Designing an antibody Fv against a Streptomyces DksA C4-type domain-containing protein

The starting design is an antibody Fv, numbered sequentially along each chain: VH: QVQLQQSGPRLVRPSQTLSLTCAISGDSVSSTDSSWSWIRQSPSRGLEWLGRTYYKSSWHNDYAVSVKSRITVNPDTSRNQFTLQLNSVTPEDTALYYCARAPLIFGSPYNYYLDYWGQGTLVTVSS VL: QSALTQPASVSGSPGQSITISCTGTSSDVGDGTLVNWYQQHPDKAPKVLLYEVVFRPSGVSSRFSGSKSGNTASLTISGLQAEDQADYHCSSLTDDDLLVFGGGTKLTVL

Its target is a Streptomyces DksA C4-type domain-containing protein, or possibly one domain of it: MSESSPEERLRALHFLRRVQARHLEETDQWIATEEQRAAEHARRRPPPATPDWALERGERAKPKAIHTSLCWNEFFMQGITREQAIEALTRGGVPACPTCEPDKELGVLD

Modelled complex:
């Protein structure tokens, strides 16, 4: 058993790359969270209003789910407009959160 | 409103270094919410992303595999600009070069939608 | 070689709707989940039309809409107008999370 094929080496390198990317993304999220906490601690102010609709982002910032305000989490969700939520649910392939059921509230059920 | 203004020579000889500059107004090159890219366009290869620089805790660079051995993208915070250096050019590097901005959504480096573009600089590599 | 496949050209008459596809073609290229669309008129820089499949930046006409099914994202232009004659580019990420563009589509308005 002397050497892997070029194809085997490429597959191994791609796997390693994906693992490292996941670790980097997680670390970046932790850094952003800590930077936000430090800024809030240094300057106390009331929290911003909760958006009516939210886009949850998962690994690699990919759209993961649409939510209502019931599920809002400022650390991994982005406030979006009603029109954006409808487009993401109906044409964008982004699933509705089963807990807060934004598709029912928006009237875009299948 | 963000504006990007390009400058640099339009003719470069083979084997030399192509250098272009992109001056930024309406944003900062060191903004933690933005990244700064170079793209080129040619009839044979279409749009080709070359590389970027951005600041998040420290300066980071990403480069396209096709040019990684020859490219450097550097910020210049004192002049609020960023530069492209492409070494050892050949006629295959003849293209229309653009600089562009992409936002970093929640500090994530995985979103590359390019919302502001420079005017373009046609660079010819010829003897 | 582009990792994203677009048709080389499409055509339509004023008032019609047309659709331009953008398909991921390999395991080293994303499935089109972070697809962006750009319009480019002759001698002009590209202008972003859609980001993340469905979202329109401020100032982009609602005649431009996006959708995704499987590994294919689509740009639809409804109510086709003469000024829509341009090149259209999609972009996404490689498996290494680096930006790649499709080959471009020339739209001709008849």
């Amino acid at each position: 058993m002397s050497e892997s094929s070029p194809e085997e080496r490429l597959r191994a390198l791609h796997f390693l790359r994906r693992v490292q990317a996941r670790h980097l993304e997680e670390t970046d999220q932790w850094i952003a969270t800590e930077e936000q906490r430090a800024a809030e601690h240094a300057r106390r102010r009331p929290p911003p209003a909760t958006p009516d609709w939210a886009l949850e982002r998962g690994e690699r910032a990919k759209p993961k789910a649409i939510h209502t305000s019931l599920c809002w989490n400022e650390f991994f969700m982005q406030g979006i407009t009603r029109e954006q939520a409808i487009e993401a649910l109906t044409r964008g392939g982004v699933p509705a959160c089963p807990t807060c059921e934004p598709d029912k509230e928006l009237g875009v059920l299948d | 409103q963000v504006q990007l203004q390009q400058s640099g020579p339009r003719l470069v000889r083979p084997s030399q270094t192509l250098s272009l500059t992109c001056a930024i107004s309406g944003d900062s090159v060191s903004s933690t919410d933005s990244s700064w890219s170079w793209i080129r366009q040619s009839p044979s290869r279409g749009l080709e992303w070359l590389g970027r620089t951005y600041y998040k805790s420290s300066w980071h660079n990403d480069y396209a595999v096709s040019v990684k051995s020859r490219i450097t993208v550097n910020p210049d915070t004192s002049r609020n600009q960023f530069t492209l250096q492409l070494n050892s050019v050949t006629p295959e590097d003849t293209a229309l070069y653009y600089c562009a901005r992409a936002p970093l959504i929640f500090g994530s480096p995985y979103n590359y939608y390019l919302d502001y573009w420079g005017q373009g600089t046609l660079v010819t590599v010829s003897s | 070689q582009s990792a994203l496949t677009q048709p080389a050209s499409v055509s339509g008459s004023p008032g019609q709707s047309i659709t331009i596809s953008c398909t991921g073609t390999s395991s080293d290229v994303g499935d089109g989940t972070l697809v962006n669309w750009y319009q480019q008129h002759p001698d002009k820089a590209p202008k972003v039309l859609l980001y993340e499949v469905v979202f329109r930046p401020s100032g982009v006409s609602s005649r431009f809409s996006g959708s995704k099914s499987g590994n294919t994202a689509s740009l639809t232009i409804s109510g086709l107008q003469a000024e829509d004659q341009a090149d259209y580019h999609c972009s996404s990420l490689t498996d290494d999370d680096l930006l790649v563009f499709g080959g471009g589509t020339k739209l001709t308005v008849l």

Nothing here has been assayed; all structures and effects on binding are a model's predictions. Binder residues are marked heavy or light, and all others belong to the target.

The light chain supplies most of the interface. In CDR-L2, light Val54 and Phe55 rest against the target helix carrying Gln84, Glu87, Ala88 and Arg91, while light Glu52 and Arg56 form salt bridges with target Arg57 and Glu87, respectively. The light framework holds target Arg91, CDR-H3 reaches Met77 and Gln78, and both chains meet the loop bearing Arg60 and Lys62.

1. What does heavy Lys56His + heavy Tyr110Asn + light Glu52Val do? The lysine has no stable contact, the tyrosine lies against Arg60, and the glutamate pairs with Arg57. Prediction: a large loss, with no reliable binding pose. Removing both an aromatic contact and a salt bridge may leave too little to position the Fv.

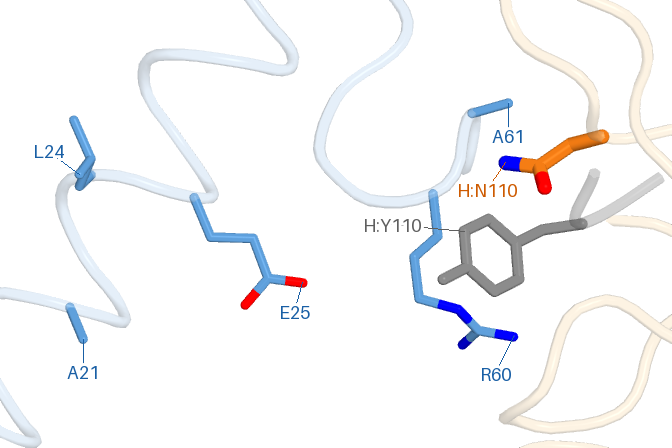
Heavy Tyr110Asn near target Glu25, Arg60 and Ala61, with the old side chain gray, the new one orange and target residues blue. Here and below, any dashes link polar atoms that lie close in one sampled model; the text goes by what most predictions agree on, which may be fewer bonds.

2. How does light Asp28Leu + light Val54Asn + light Asp96Leu fare? Only the valine has steady contacts, with Glu87, Ala88 and Arg91. Prediction: the loss is large and the placement uncertain. Polar asparagine may be poorly suited to the surface around Ala88, although the leucines could also contribute.

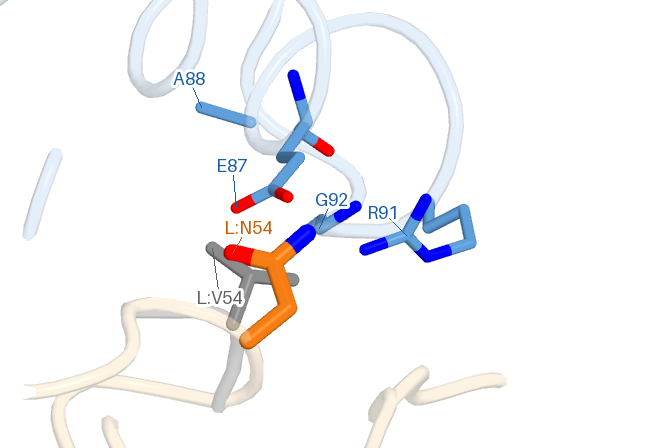
Light Val54Asn, overlaid on the parent's pose, near Glu87, Ala88 and Arg91.

3. What follows from heavy Ile105Trp + light Glu52Ile + light Val54Trp? The original isoleucine and glutamate meet Arg57, and the valine sits on the helix. Prediction: a large loss, without a settled pose. The tryptophans may crowd the interface while Arg57 loses its charge partner.

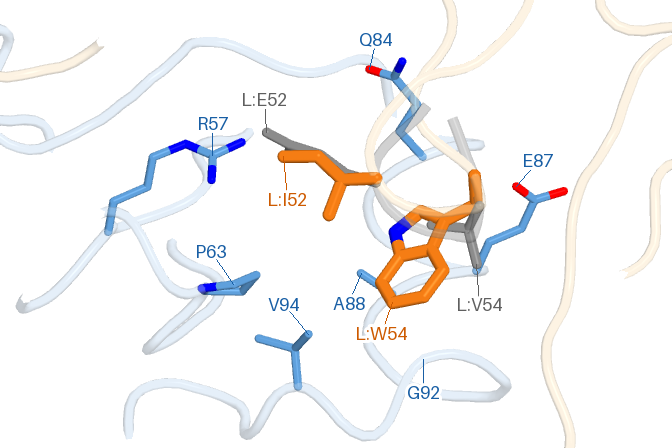
Light Val54Trp and light Glu52Ile near Arg57, Pro63 and Ala88.

4. What about light Glu52Met + light Arg56Lys + light Asp96Tyr? The glutamate bridges to Arg57 and the arginine to Glu87; the aspartate has no regular partner. Prediction: this variant suffers a large loss and cannot be placed reliably. Lysine keeps its position's charge but methionine does not, making the Arg57 bridge a plausible casualty.

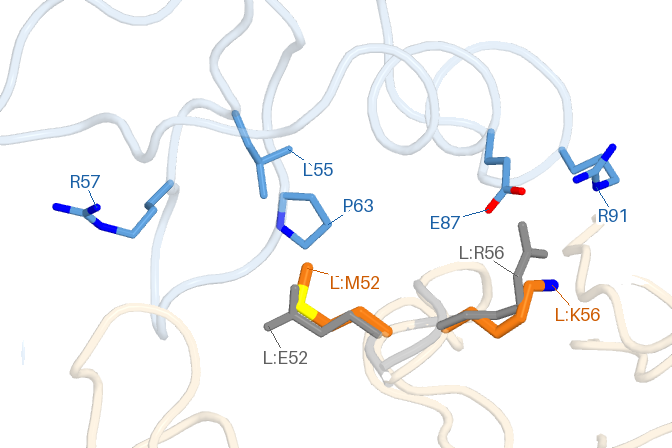
Light Glu52Met and light Arg56Lys near Arg57, Glu87 and Arg91.

5. What happens with heavy Tyr110Ala + light Arg56Trp + light Asp97Tyr? The original tyrosine and aspartate engage Arg60, and the arginine pairs with Glu87. Prediction: a large loss, leaving the pose unresolved. Aromatic rings probably cannot replace the charge pairing at these separate sites.

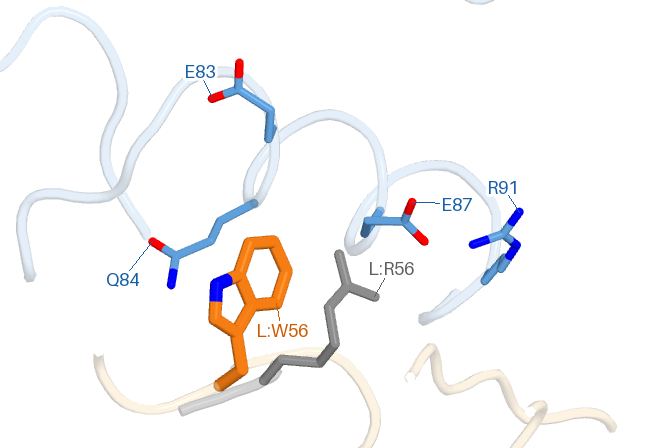
Light Arg56Trp near Glu83, Glu87 and Arg91.

6. How does light Leu34Tyr + light Pro57Ile compare? The leucine touches Lys62, while the proline makes no lasting contact. Prediction: a gain, and this variant becomes the parent. Light Tyr34 hydrogen-bonds to the Arg60 backbone, and Lys62 picks up a salt bridge from light Asp31 and contact with light Thr33. The tyrosine is the likelier contributor, since light Ile57 finds no steady partner, but neither change is tested alone.

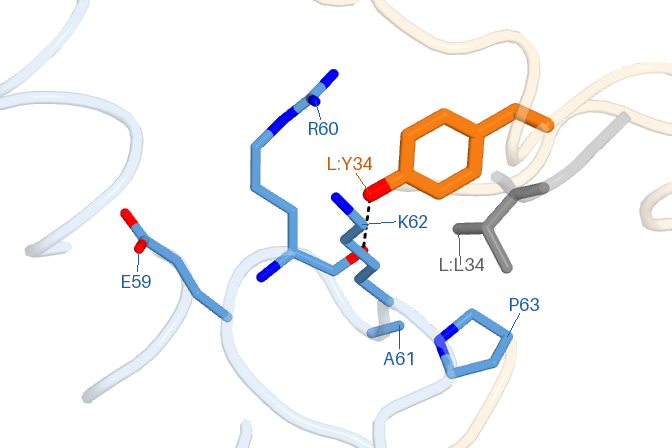
Light Leu34Tyr near Arg60, Lys62 and Pro63.

7. What does light Asp31Asn + light Thr33Leu do? The aspartate pairs with Lys62, and the threonine touches Lys62 and Pro63. Prediction: the result is a large loss. Light Asn31 hydrogen-bonds to Lys62, while light Leu33 lies against Pro63 and Val94. Trading a salt bridge for a neutral bond may be costly in this pose.

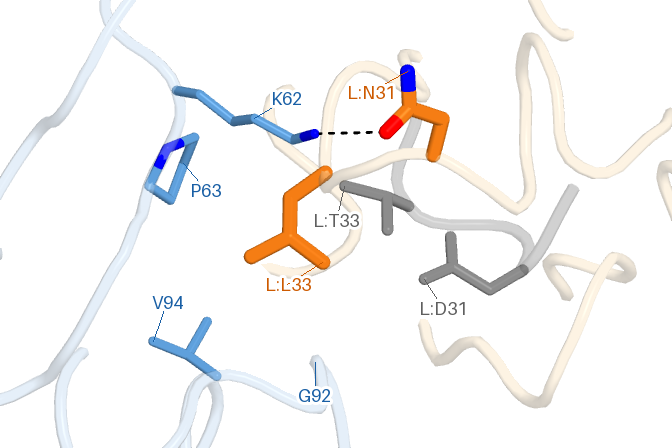
Light Thr33Leu and light Asp31Asn near Lys62, Pro63 and Val94.

8. What comes of heavy Pro109Asn + light Phe55Glu + light Asp96Gln? Only the phenylalanine consistently touches the target, at Leu55, Gln84 and Ala88. Prediction: a large loss, with no dependable pose. A carboxylate is probably a poor substitute for a ring on this partly hydrophobic patch.

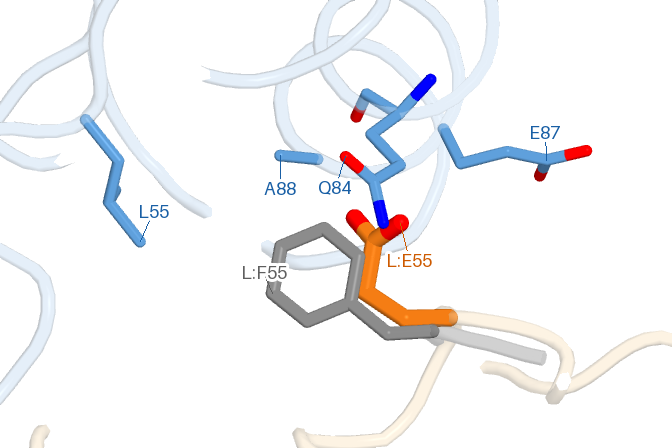
Light Phe55Glu, overlaid on the parent's pose, near target Leu55, Gln84 and Ala88.

9. How does heavy Tyr110Phe + light Phe55Tyr + light Asp97Glu fare? The original tyrosine and aspartate meet Arg60; the phenylalanine covers the Leu55 patch. Prediction: these conservative changes bring a large loss and an uncertain placement. Hydroxyl position or acid length may matter, but no contacts are available to show which.

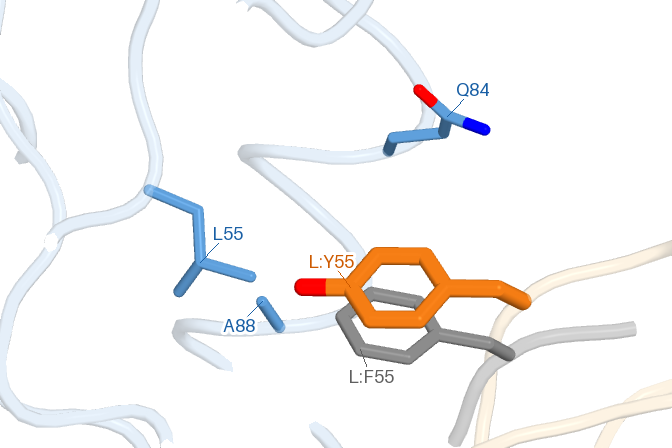
Light Phe55Tyr near target Leu55, Gln84 and Ala88.

10. What about light Phe55Tyr + light Leu93Asp + light Asp97Lys? The phenylalanine covers the same patch, the leucine grazes Arg60, and the original aspartate pairs with Arg60. Prediction: a large loss, and no clear pose emerges. Lysine may repel Arg60, and the added tyrosine hydroxyl is again a suspect.

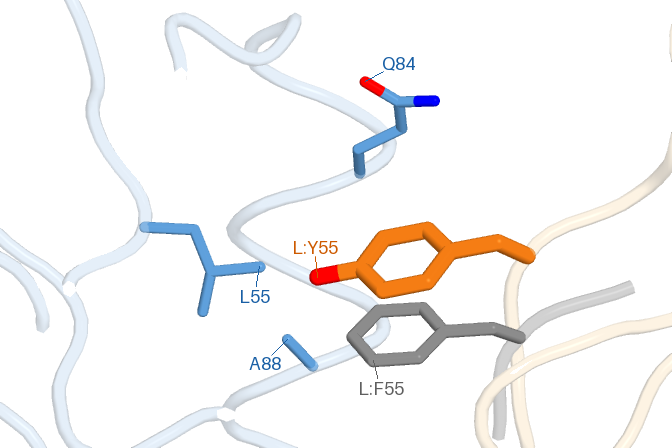
Light Phe55Tyr beside target Leu55, Gln84 and Ala88.

11. What follows from heavy Tyr110Gly + light Thr33Leu + light Asp95Arg? The tyrosine rests on Arg60 and the threonine on Lys62 and Pro63; the aspartate lacks a steady partner. Prediction: a gain, giving a new parent. The pose shifts, and the heavy Gly110 backbone hydrogen-bonds to Lys62. Heavy Ile105 reaches Ala61, heavy Ser108 meets Arg60, and light Tyr34 meets Pro63, though its bond to Arg60 and the light Asp31 bridge disappear. The repositioning may explain the gain. Light Leu33, now without stable contact, is evidently tolerated here.

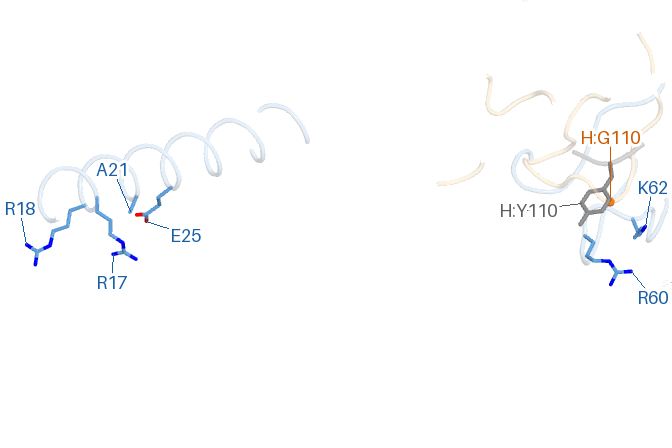
Heavy Tyr110Gly near Glu25, Arg60 and Lys62.

12. What happens with heavy Phe106Gly + heavy Gly110Tyr + light Tyr34Leu? In the parent, the phenylalanine spans Arg57 and Phe75 through Gln78, the glycine bonds to Lys62, and the tyrosine touches Pro63. Prediction: a loss. Heavy Tyr110 meets Arg60 and light Leu34 meets Lys62 and Pro63, but heavy Gly106 holds nothing steadily. Giving up the phenylalanine's broad contact probably contributes.

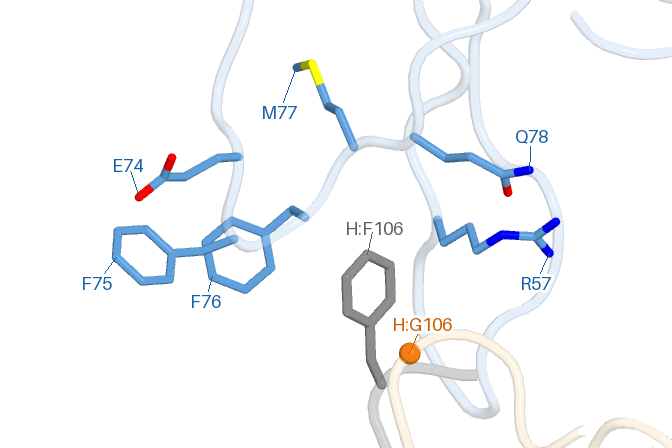
Heavy Phe106Gly near Arg57, Phe76, Met77 and Gln78.

13. How does light Tyr34His + light Glu52Leu + light Arg56Phe compare? The tyrosine and glutamate touch Pro63, the glutamate also bridges to Arg57, and the arginine bridges to Glu83 and Glu87. Prediction: the loss is large, with no trustworthy pose. Stripping both charges from CDR-L2 is a likely cause.

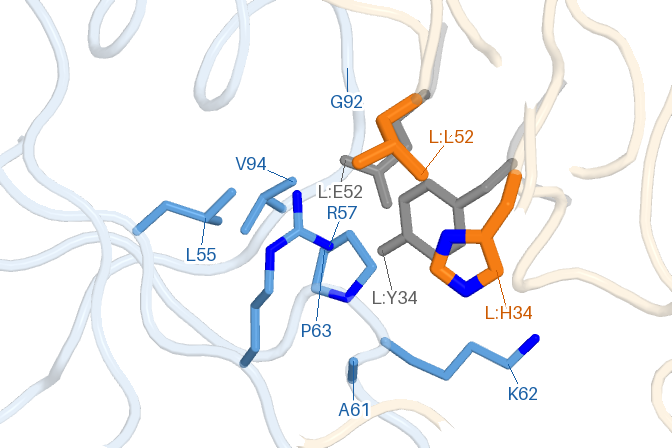
Light Tyr34His and light Glu52Leu, overlaid on the parent's pose, near Arg57, Lys62 and Pro63.

14. What does heavy Asn111Tyr + light Val54Tyr do? The asparagine brushes Lys62 and Pro63; the valine sits among Glu87, Ala88, Arg91 and Gly92. Prediction: a large loss, and the Fv finds no definite position. There may be too little room for a ring at one or both sites.

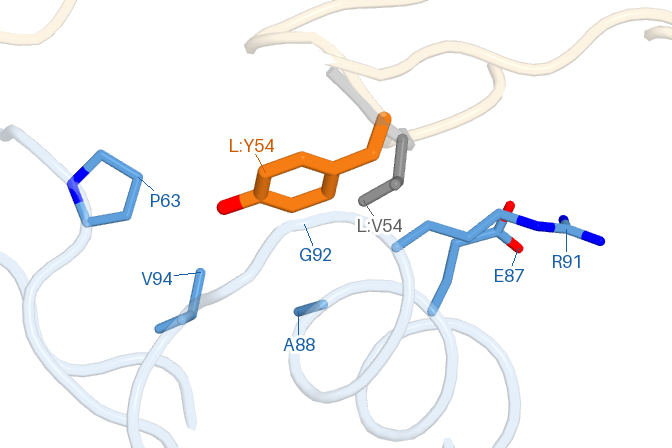
Light Val54Tyr near Glu87, Ala88, Arg91 and Gly92.

15. What comes of light Arg56Tyr + light Asp97Glu? The arginine pairs with Glu83 and Glu87, the aspartate with Arg60 and Lys62. Prediction: a large loss follows. Light Tyr56 hydrogen-bonds to Arg91, light Glu97 bridges only to Arg60, and heavy Gly110 loses its bond to Lys62. The new hydrogen bond probably cannot repay the missing salt bridges.

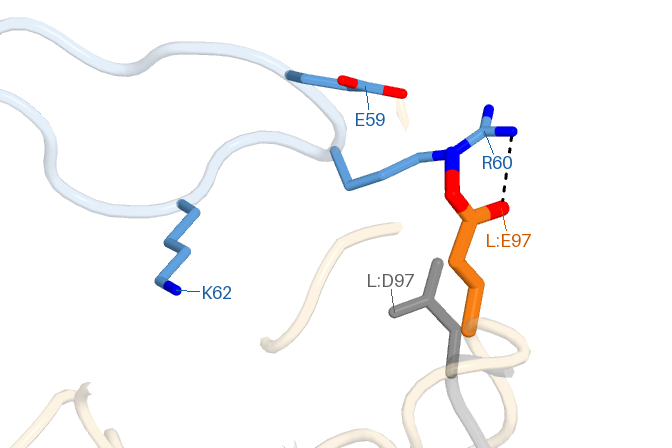
Light Asp97Glu near Glu59, Arg60 and Lys62.

16. What about heavy Pro103Ala + heavy Gly110Tyr + light Arg95Glu? The proline has no stable contact, the glycine bonds to Lys62, and the arginine skims Arg60. Prediction: this variant brings a gain and becomes the parent. Heavy Tyr110 rests on Arg60 again, and the light Glu95 backbone hydrogen-bonds to that residue. Heavy Ile105 loses Arg57 and Ala61, and heavy Phe106 loses Phe75. A ring and a nearby acid plausibly suit the positive Arg60, although no single change can be credited.

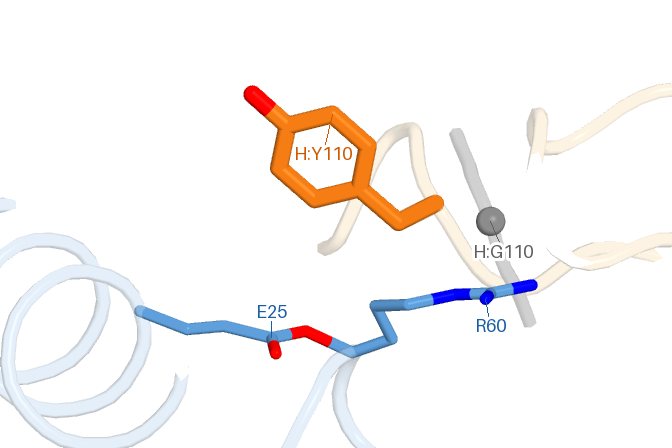
Heavy Gly110Tyr near Glu25 and Arg60, with the previous binder overlaid on the new pose.

17. How does heavy Tyr110Trp + light Tyr34His + light Val54Ile fare? Heavy Tyr110 touches Arg60; light Tyr34 lies along Lys62 and Pro63, bonding to the latter's backbone; the valine meets Glu87, Ala88 and Arg91. Prediction: a large loss. The tryptophan adds contacts with Arg22, Glu25 and Glu26, but the histidine only grazes Lys62 and the isoleucine misses Arg91. A looser fit at the loop and helix may outweigh the added surface.

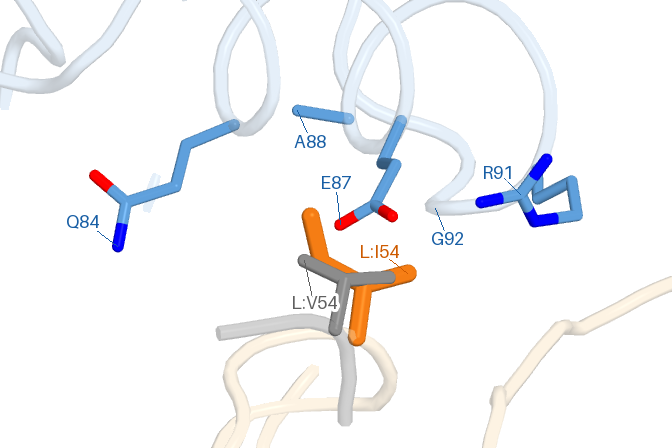
Light Val54Ile near Glu87, Ala88 and Arg91.

The best design is variant 16, a large predicted gain over the start. It carries heavy Pro103Ala + light Thr33Leu + light Leu34Tyr + light Pro57Ile + light Asp95Glu: VH: QVQLQQSGPRLVRPSQTLSLTCAISGDSVSSTDSSWSWIRQSPSRGLEWLGRTYYKSSWHNDYAVSVKSRITVNPDTSRNQFTLQLNSVTPEDTALYYCARAALIFGSPYNYYLDYWGQGTLVTVSS VL: QSALTQPASVSGSPGQSITISCTGTSSDVGDGLYVNWYQQHPDKAPKVLLYEVVFRISGVSSRFSGSKSGNTASLTISGLQAEDQADYHCSSLTEDDLLVFGGGTKLTVL

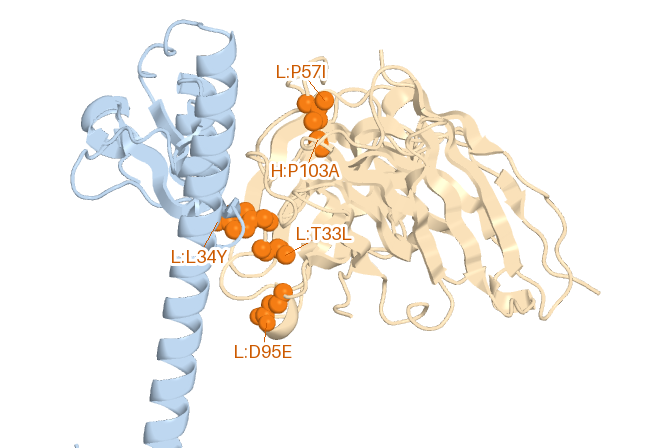
The final complex, with the target pale blue, the binder pale orange and side chains that differ from the start as orange spheres.

Because changes always come in groups, this target's preferences at single positions are inferences. At the helix and neighboring strand, the predictions favor an acid at light 52 for Arg57, compact valine at light 54, phenylalanine at light 55, and arginine at light 56 for Glu83 and Glu87. The backbones of light Gly66 and light Lys68 hold Arg91, while an aromatic ring at heavy 106 covers Arg57 and Phe76 through Gln78.

Along the stretch from Arg60 to Pro63, they favor tyrosine at light 34, aspartate at light 97 and asparagine at heavy 111, with backbone bonds from light 94 and 95 to Arg60. Heavy 110 is more adaptable: glycine and tyrosine each appear in a predicted gain, with tyrosine alongside light Glu95 in the best design. The predictions argue against removing the salt bridges at light 52, 56 and 97, putting bulky or polar residues at light 54, adding polarity at light 55, or taking the ring from heavy 106.